# Redesigning a minibinder against a plant leucine-rich repeat domain

The target was the leucine-rich repeat-containing N-terminal plant-type domain-containing protein from Pentapetalae.

Target sequence: MRNNSLEGSIPENIKQLGFLQVLDLSHNQLGGAVPAHLFNHLSLQQLTLSFNQFTSVQSPVSLSPGTHSELIALDLSNNDLRGMLPPFMAAMPKLSALTLENNKFTGMIPTQYAFKVAVPGPGVSAFERLLLGGNYLFGPIPGPLLRLKPGSANVGLGDNCLYRCPRVFFFCQGGDQKSFHECRSFGPMIP

Starting binder: MPEQLKKVIEVLKDLGYPEELVEKTVKFMLDEGPEEKTVEEKGLKVTYRRKGDEVPVIRLSALN

This is the structural model for those sequences.
């Protein structure tokens, strides 16, 4: 049994570490919100907070011109994250690996995520990994993913509440969609 | 760099890193030694790399 369980929230003063490249606090008891300053940190390239108790992601105020972000890889899997998938992550210029598996995200998959996989904008890296399985995402598969060639990116949409995810699409092969009963339990919440 | 050292101490303490690990980290950052070292206590790790004229690198891990 491990004796080192970090608790509480991520301290704000992490933003002051100008040489921090990797923050891996996975498998702890951290909670609350994932703070916005991590997403525009001056030097942070890899953020792994999987297997904690985080309940929300704070969006940065804006990713305006001149906003800095060095993040390449972001893993927030296996938390208690709720609400809609954060659209700002599609605009992060260097982010190429996003893992949000096994949370309680709901709503539709933002079209911006699909464009970042298939047709990224100027100065924005493509998603090479987009793992969204094990959530309560509903609605259709966004159109830009429907013509994605197997092997061009690692995309996973299994174990959600999508209208249809036929196994002919490689990104649907990671597990069946949840049952109606499971998805109804998460039903429409107060906006 | 005394200012950066102070910030590292404060962050490690606020994260809940044990005082012994904080002290080991600080000692390595101040002392001349290998270009990279990882110090560890109870599954909490700090890796500090300083190599020639390259910008120093800090990695913080807390694997259970």
């Amino acid at each position: 049994m491990r004796n080192n369980s970090l608790e509480g929230s991520i301290p704000e003063n992490i933003k002051q570490l100008g040489f921090l490249q990797v923050l891996d606090l996975s498998h702890n008891q951290l909670g609350g919100a994932v703070p916005a300053h991590l997403f525009n940190h001056l030097s942070l390239q890899q953020l792994t907070l999987s297997f904690n108790q985080f309940t929300s992601v704070q969006s940065p105020v804006s990713l305006s011109p001149g906003t800095h972000s060095e993040l390449i890889a972001l893993d927030l899997s296996n938390n208690d994250l709720r609400g809609m998938l954060p659209p700002f992550m599609a605009a992060m210029p260097k982010l190429s690996a996003l893992t949000l598996e096994n949370n309680k995200f709901t709503g539709m998959i933002p079209t911006q995520y699909a464009f970042k996989v298939a047709v990224p904008g100027p100065g924005v890296s493509a998603f090479e990994r987009l793992l969204l399985g094990g959530n309560y995402l509903f609605g259709p598969i966004p159109g830009p993913l429907l013509r994605l060639k197997p092997g061009s990116a690692n995309v996973g949409l299994g174990d959600n509440c999508l209208y249809r995810c036929p196994r002919v699409f490689f990104f649907c092969q990671g597990g069946d969609q949840k049952s109606f009963h499971e998805c109804r339990s998460f039903g429409p919440m107060i906006p | 760099m005394p200012e950066q050292l102070k910030k590292v101490i404060e962050v490690l303490k606020d994260l809940g890193y044990p005082e012994e690990l904080v002290e080991k980290t600080v000692k390595f950052m101040l002392d001349e030694g290998p270009e990279e070292k990882t110090v560890e206590e109870k599954g909490l790790k700090v890796t500090y790399r300083r190599k020639g004229d390259e910008v120093p690198v800090i990695r913080l891990s807390a694997l259970n």

All structures and binding effects described here were computed from models, and none has been tested by experiment.

## Strand 3 along F19 to D24

The first round applied I58M to the starting binder. I58 sat in the binder's third strand, where its side chain packed against the target's F19 and L20 and its backbone paired with F19 and Q21. The I58M variant was built from the starting design, and toward the target it was the predicted stronger binder, so it became the current lead. M58 kept all of these contacts, and V8 on the binder's first helix now packed against F19 as well. The likely reason is that methionine's long, flexible, nonpolar side chain suited this greasy patch.

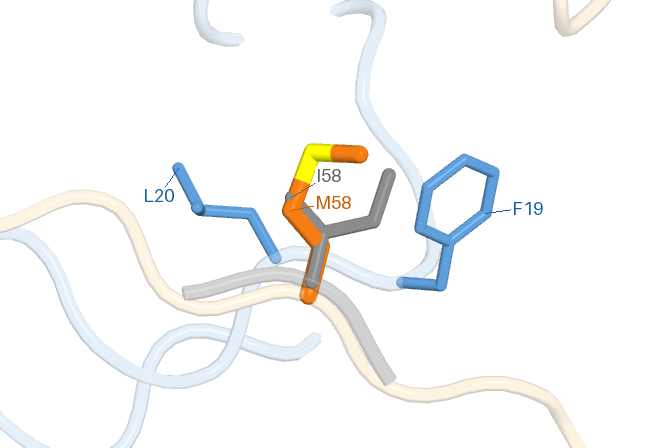
Close-up of I58M, with the old side chain in gray, the new one in orange and the target's F19 and L20 in blue. These views use one predicted model apiece and draw its polar contacts as dashes; a bond that most other predictions lack is treated as absent in the text.

The second round joined two neighboring replacements, L60F/S61A. L60 packed on the target's L20 and L23 while its backbone paired with V22 and D24; S61 only grazed D24. The modeling's guess was that L60F/S61A weakened binding, and the current lead stayed in place. F60 kept the backbone pairing and even reached L17 in addition to L20 and L23, while A61 still only grazed D24. The contacts therefore do not explain the loss. The bulkier aromatic ring may have fitted less comfortably, but the two replacements were not separated.

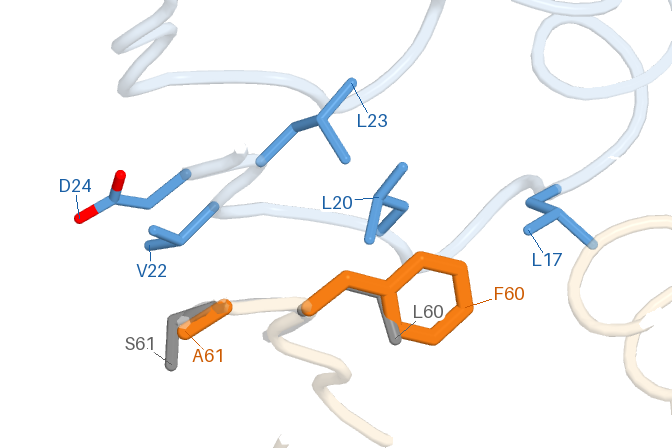
Close-up of L60F and S61A, with the target's L17, L20, V22, L23 and D24.

## Strand 2, helix 1 and the K42 loop

The third round made L44I/L63Q. L44, in the binder's second strand, packed on the target's N4 and L6, and L63, near the end of the chain, lightly touched R2 and N4. Following L44I/L63Q, the target was expected to be bound worse than by the current lead, which was retained. Q63 gained hydrogen bonds to D24 and S26, and the backbone of A62 gained one to N28, but I44 no longer held a steady contact. Lost nonpolar packing at L6 may have outweighed the new polar contacts, though the pair cannot be split.

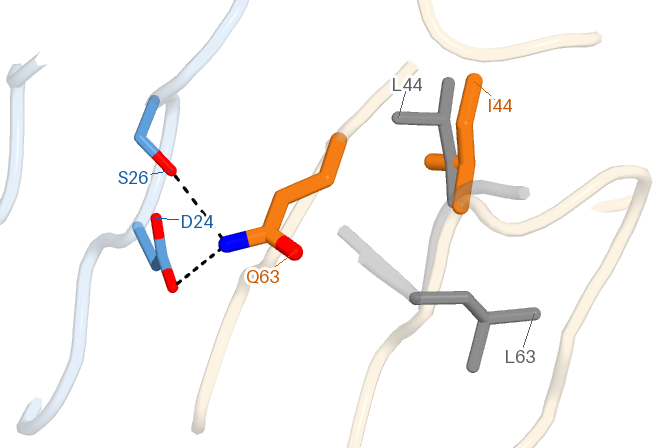
Close-up of L63Q and L44I, with the old binder laid onto the new pose and the target's D24 and S26 drawn.

The fourth round tested D14S alone. D14, on helix 1, packed on the target's P11 and formed a hydrogen bond to N13. Introducing D14S gave no predicted shift in binding, and the current lead was not replaced. S14 preserved both contacts. Serine is smaller and uncharged but still polar, so it could plausibly do the same work beside N13, where a negative charge seemed unnecessary.

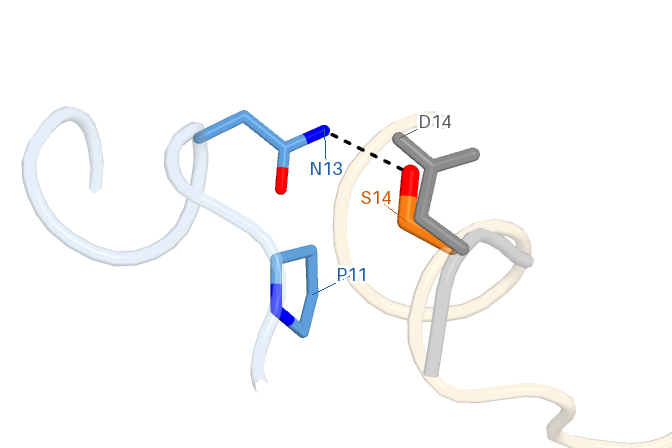
Close-up of D14S, with the target's P11 and N13.

The fifth round reversed a charge with K42E. K42 lay in a binder loop and came only marginally close to the target's N4. Against the target, the K42E form was predicted to perform on a par with the current lead, which again stood. E42 was just as loosely placed, near N3 and N4. Both asparagines are uncharged, which may be why the sign of the binder's charge mattered little here.

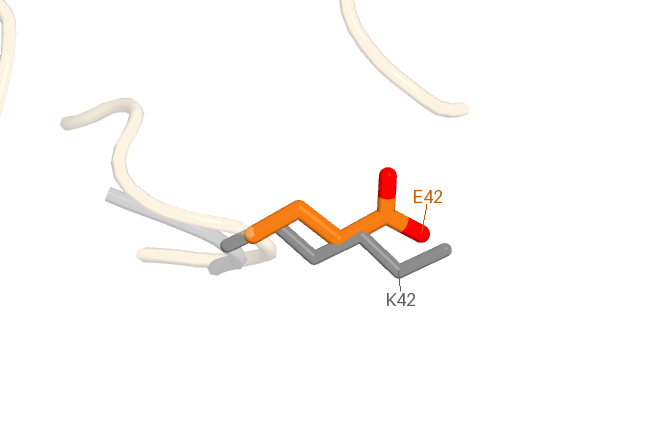
Close-up of K42E, where no target residue is close enough to be drawn.

The sixth round combined K42L/A62P. K42 still had only its slight contact with N4, whereas A62, in strand 3, paired backbone to backbone with the target's D24. The K42L/A62P variant was predicted to lose a large amount of affinity and was set aside. L42 had no steady contact, and P62 packed on D24 without the former hydrogen bonding. Proline lacks the backbone N–H of other residues, so it was probably a poor choice in a pairing strand, although K42L may have added to the damage.

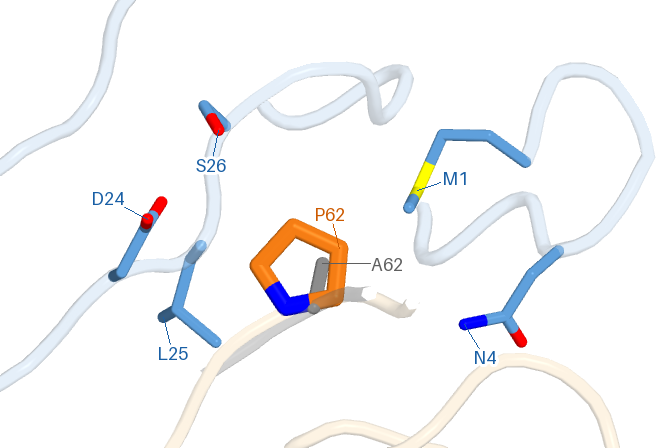
Close-up of A62P, with the target's M1, N4, D24, L25 and S26.

## The middle of strand 3 and the loops around it

The seventh round returned to position 58 with M58K. M58 packed on the target's F19 and L20 and paired through its backbone with F19 and Q21. The M58K variant was built from the current lead, and toward the target it was by far the weaker binder in prediction; the lead was unchanged. The model gave no placement of K58 reliable enough to read contacts from. A positive charge was probably ill suited to a site lined by F19 and L20.

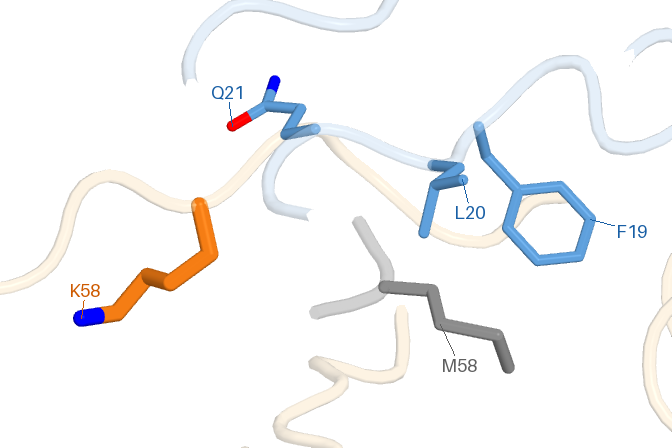
Close-up of M58K, with the variant laid onto the earlier design's pose and the target's F19, L20 and Q21 drawn.

The eighth round changed three places at once: Y17K/L44F/P56R. Y17 brushed the target's L6 and L25, L44 packed on N4 and L6, and P56 packed on F19. The modeling's guess was that Y17K/L44F/P56R left binding unchanged, and the current lead was kept. K17 and F44 both lost steady contact, while R56 still packed on F19. Strand 3 also gained contacts, with M58 packing on Q21 and pairing with V22, which may have offset the losses. Since F44 lost its contacts here without a predicted penalty, the similar loss at I44 is a weaker explanation for the third round.

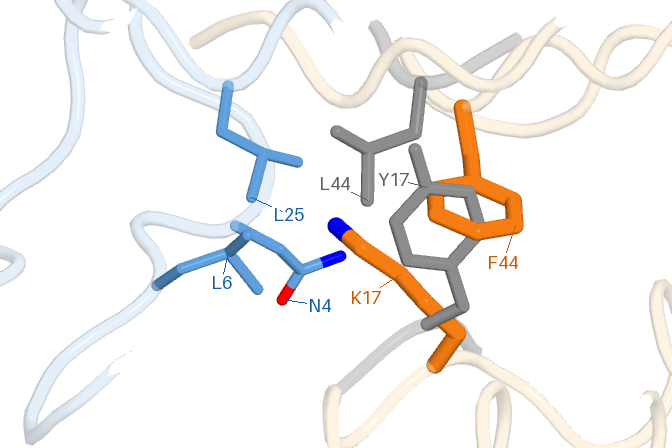
Close-up of L44F and Y17K, with the target's N4, L6 and L25.

## Helix 1 and the end of strand 3

The ninth round brought together Q4E/D14S/S61I. Q4, on helix 1, packed on the target's F19; D14 packed on P11 and hydrogen-bonded to N13; S61 barely reached D24. Following Q4E/D14S/S61I, the target was expected to be bound better than by the current lead, and this variant took its place. E4 and S14 kept the contacts of the residues they replaced, while I61 now packed on D24. Isoleucine's larger side chain may have helped by covering more of the target, but the gain belongs to the trio. D14S had been neutral by itself in the earlier background.

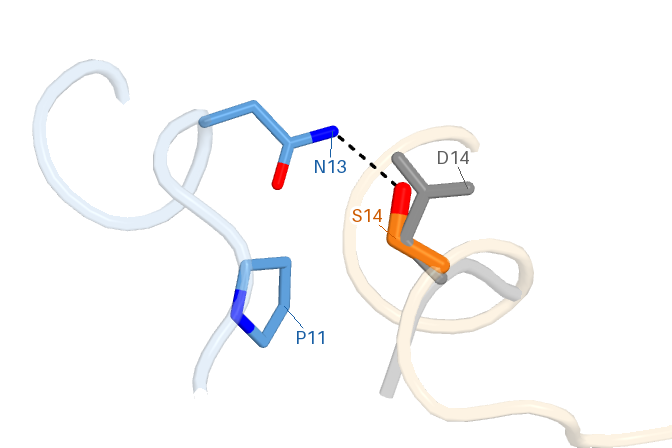
Close-up of D14S in the triple variant, with the target's P11 and N13.

The tenth round replaced the last residue, N64S. N64 packed on and hydrogen-bonded to the target's S5, and its backbone paired with H27. Introducing N64S produced no predicted shift in binding, and the current lead remained. S64 kept the packing on S5 and the pairing with H27; its side chain gave up the hydrogen bond to S5 but gained one to the backbone of H27. One small polar group had apparently substituted for another.

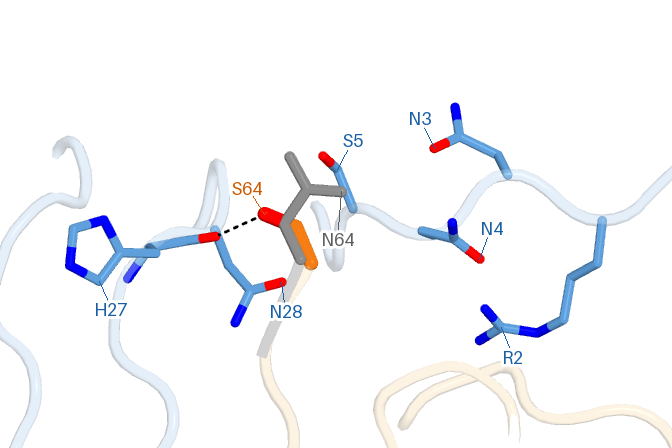
Close-up of N64S, with the target's R2, N3, N4, S5, H27 and N28.

The eleventh round put a charge into strand 3 with L60R. L60 packed on the target's L23 and paired through its backbone with V22 and D24. Against the target, the L60R form was predicted to perform far worse than the current lead, which was retained. R60 packed on V22 but lost that backbone pairing, R59 paired with Q21 and V22 instead, and V55 and P56 came away from F19. A long, charged side chain probably did not suit the nonpolar surroundings of L20 and L23.

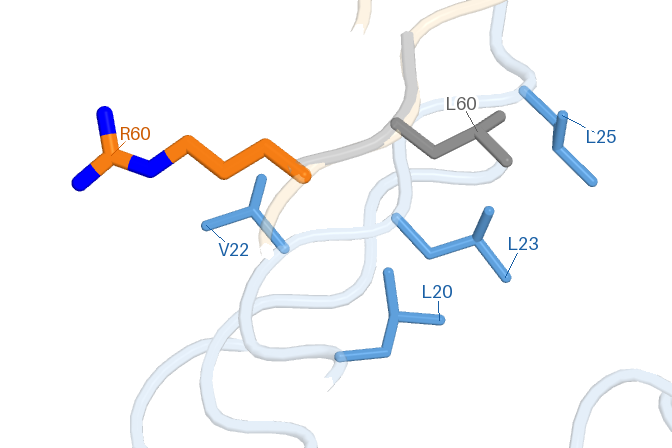
Close-up of L60R, with the target's L20, V22, L23 and L25.

The twelfth round trimmed helix 1 with V11A. V11 packed on the target's N13, I14 and L17. The V11A variant was predicted to lose affinity, and the current lead held. A11 touched only L17. The simplest inference is that alanine was too small to fill the space valine had occupied.

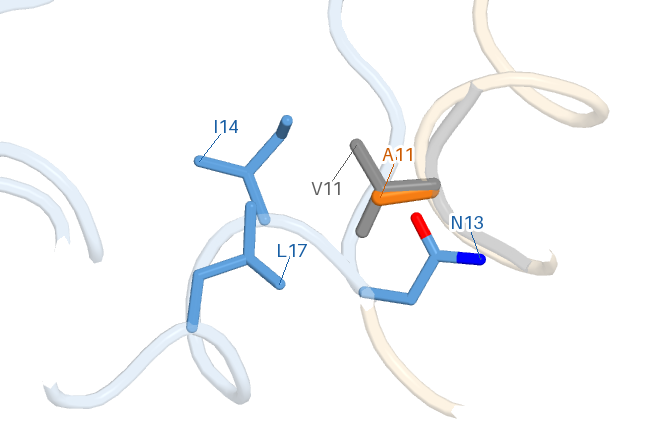
Close-up of V11A, with the target's N13, I14 and L17.

## Helix 1, strand 3 and more distant positions

The thirteenth round made E4N/L15A/K42G. E4 packed on the target's F19, L15 packed on L6 and P11, and the backbone of K42 hydrogen-bonded to N4. The E4N/L15A/K42G variant was built from the current lead, and toward the target it was much the weaker binder in prediction, so it was not carried forward. None of the three new residues was placed reliably enough to describe its contacts. L15A removed nonpolar bulk facing L6 and P11, a plausible contributor, but nothing isolates it from the other two.

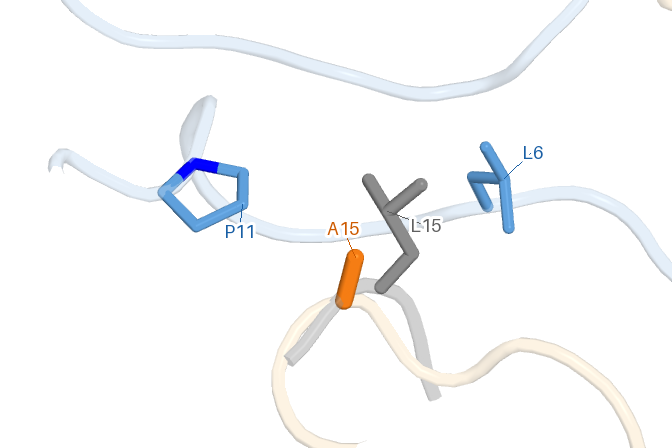
Close-up of L15A, with the variant laid onto the earlier design's pose and the target's L6 and P11 drawn.

The fourteenth round paired E23I/M58L. E23, on the binder's second helix, had no steady contact with the target; M58 packed on L20 and paired with F19 and Q21. The modeling's guess was that E23I/M58L strengthened binding greatly, and the variant became the current lead. L58 kept its contacts and added packing on L17, whereas I23 still touched nothing on the target. Compact, nonpolar leucine may have suited L17 and L20 well, but a contribution from E23I cannot be excluded.

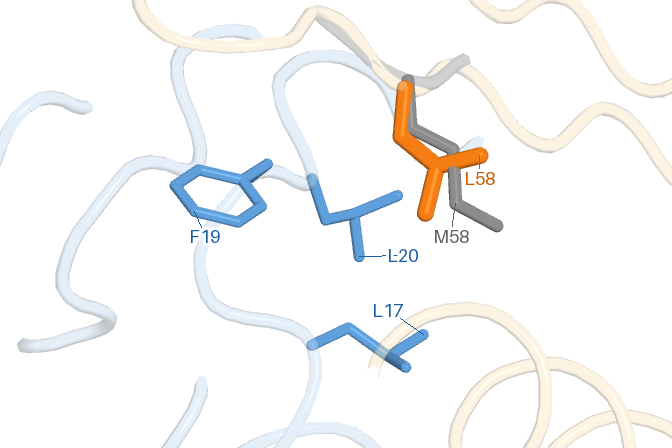
Close-up of M58L, with the target's L17, F19 and L20.

The fifteenth round made V8L/R50E. V8, on helix 1, lightly touched the target's L17, and R50 lay in a loop without steady contact. Following V8L/R50E, the target was expected to be bound far worse than by the current lead, which therefore stood. L8 touched L17 as lightly as before, and E50 made no steady contact. Packing by L60 moved from L20 to L23, and L15 lost L25. These modest shifts do not account for so large a predicted decline, and its cause remains open.

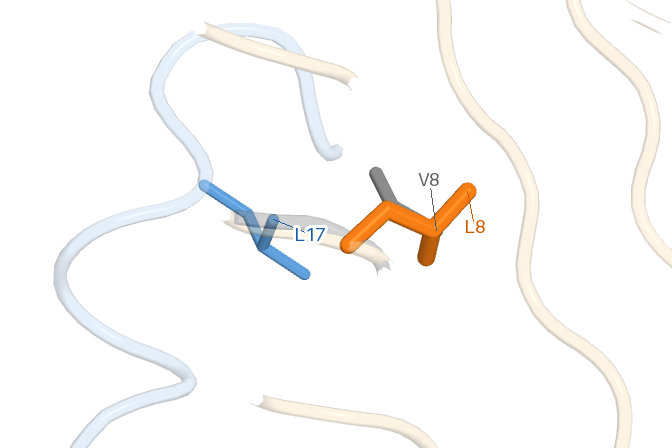
Close-up of V8L, with the target's L17.

## The resulting design

The best design overall was the one from the fourteenth round. It differed from the starting binder by Q4E/D14S/E23I/I58L/S61I, and its binding was predicted to be far better.

Final binder: MPEELKKVIEVLKSLGYPEELVIKTVKFMLDEGPEEKTVEEKGLKVTYRRKGDEVPVLRLIALN

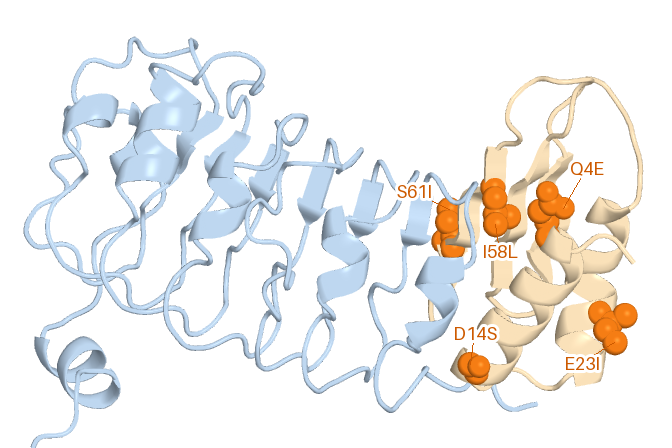
The whole final complex, with the target in pale blue, the binder in pale orange and the side chains that differ from the start as orange spheres.

## What this target wants from a binder

The predictions favored a binder whose third strand pairs with the target's F19 to D24 while helix 1 packs nearby. Position 58 called for an uncharged, nonpolar side chain: methionine was favored over isoleucine, leucine appeared in the strongest variant alongside E23I, and lysine was strongly disfavored. Position 60 favored leucine; arginine was strongly disfavored, and phenylalanine fared worse in company with S61A. Isoleucine at 61 was promising, though it was tested only within a trio.

On helix 1, valine at 11 was favored over the smaller alanine, and L15 is best kept nonpolar and bulky, with the caution that L15A was tested only with other replacements. Position 14 tolerated either aspartate or serine beside N13, and position 64 either asparagine or serine near S5 and H27. Position 42 accepted a reversed charge.

The predictions advise against charge in the nonpolar center of strand 3 and, more tentatively, against proline at 62, where backbone pairing with D24 would be lost. Contacts alone are an incomplete guide: L60F gained packing yet its variant was disfavored, and V8L/R50E was strongly disfavored with little visible change at the interface.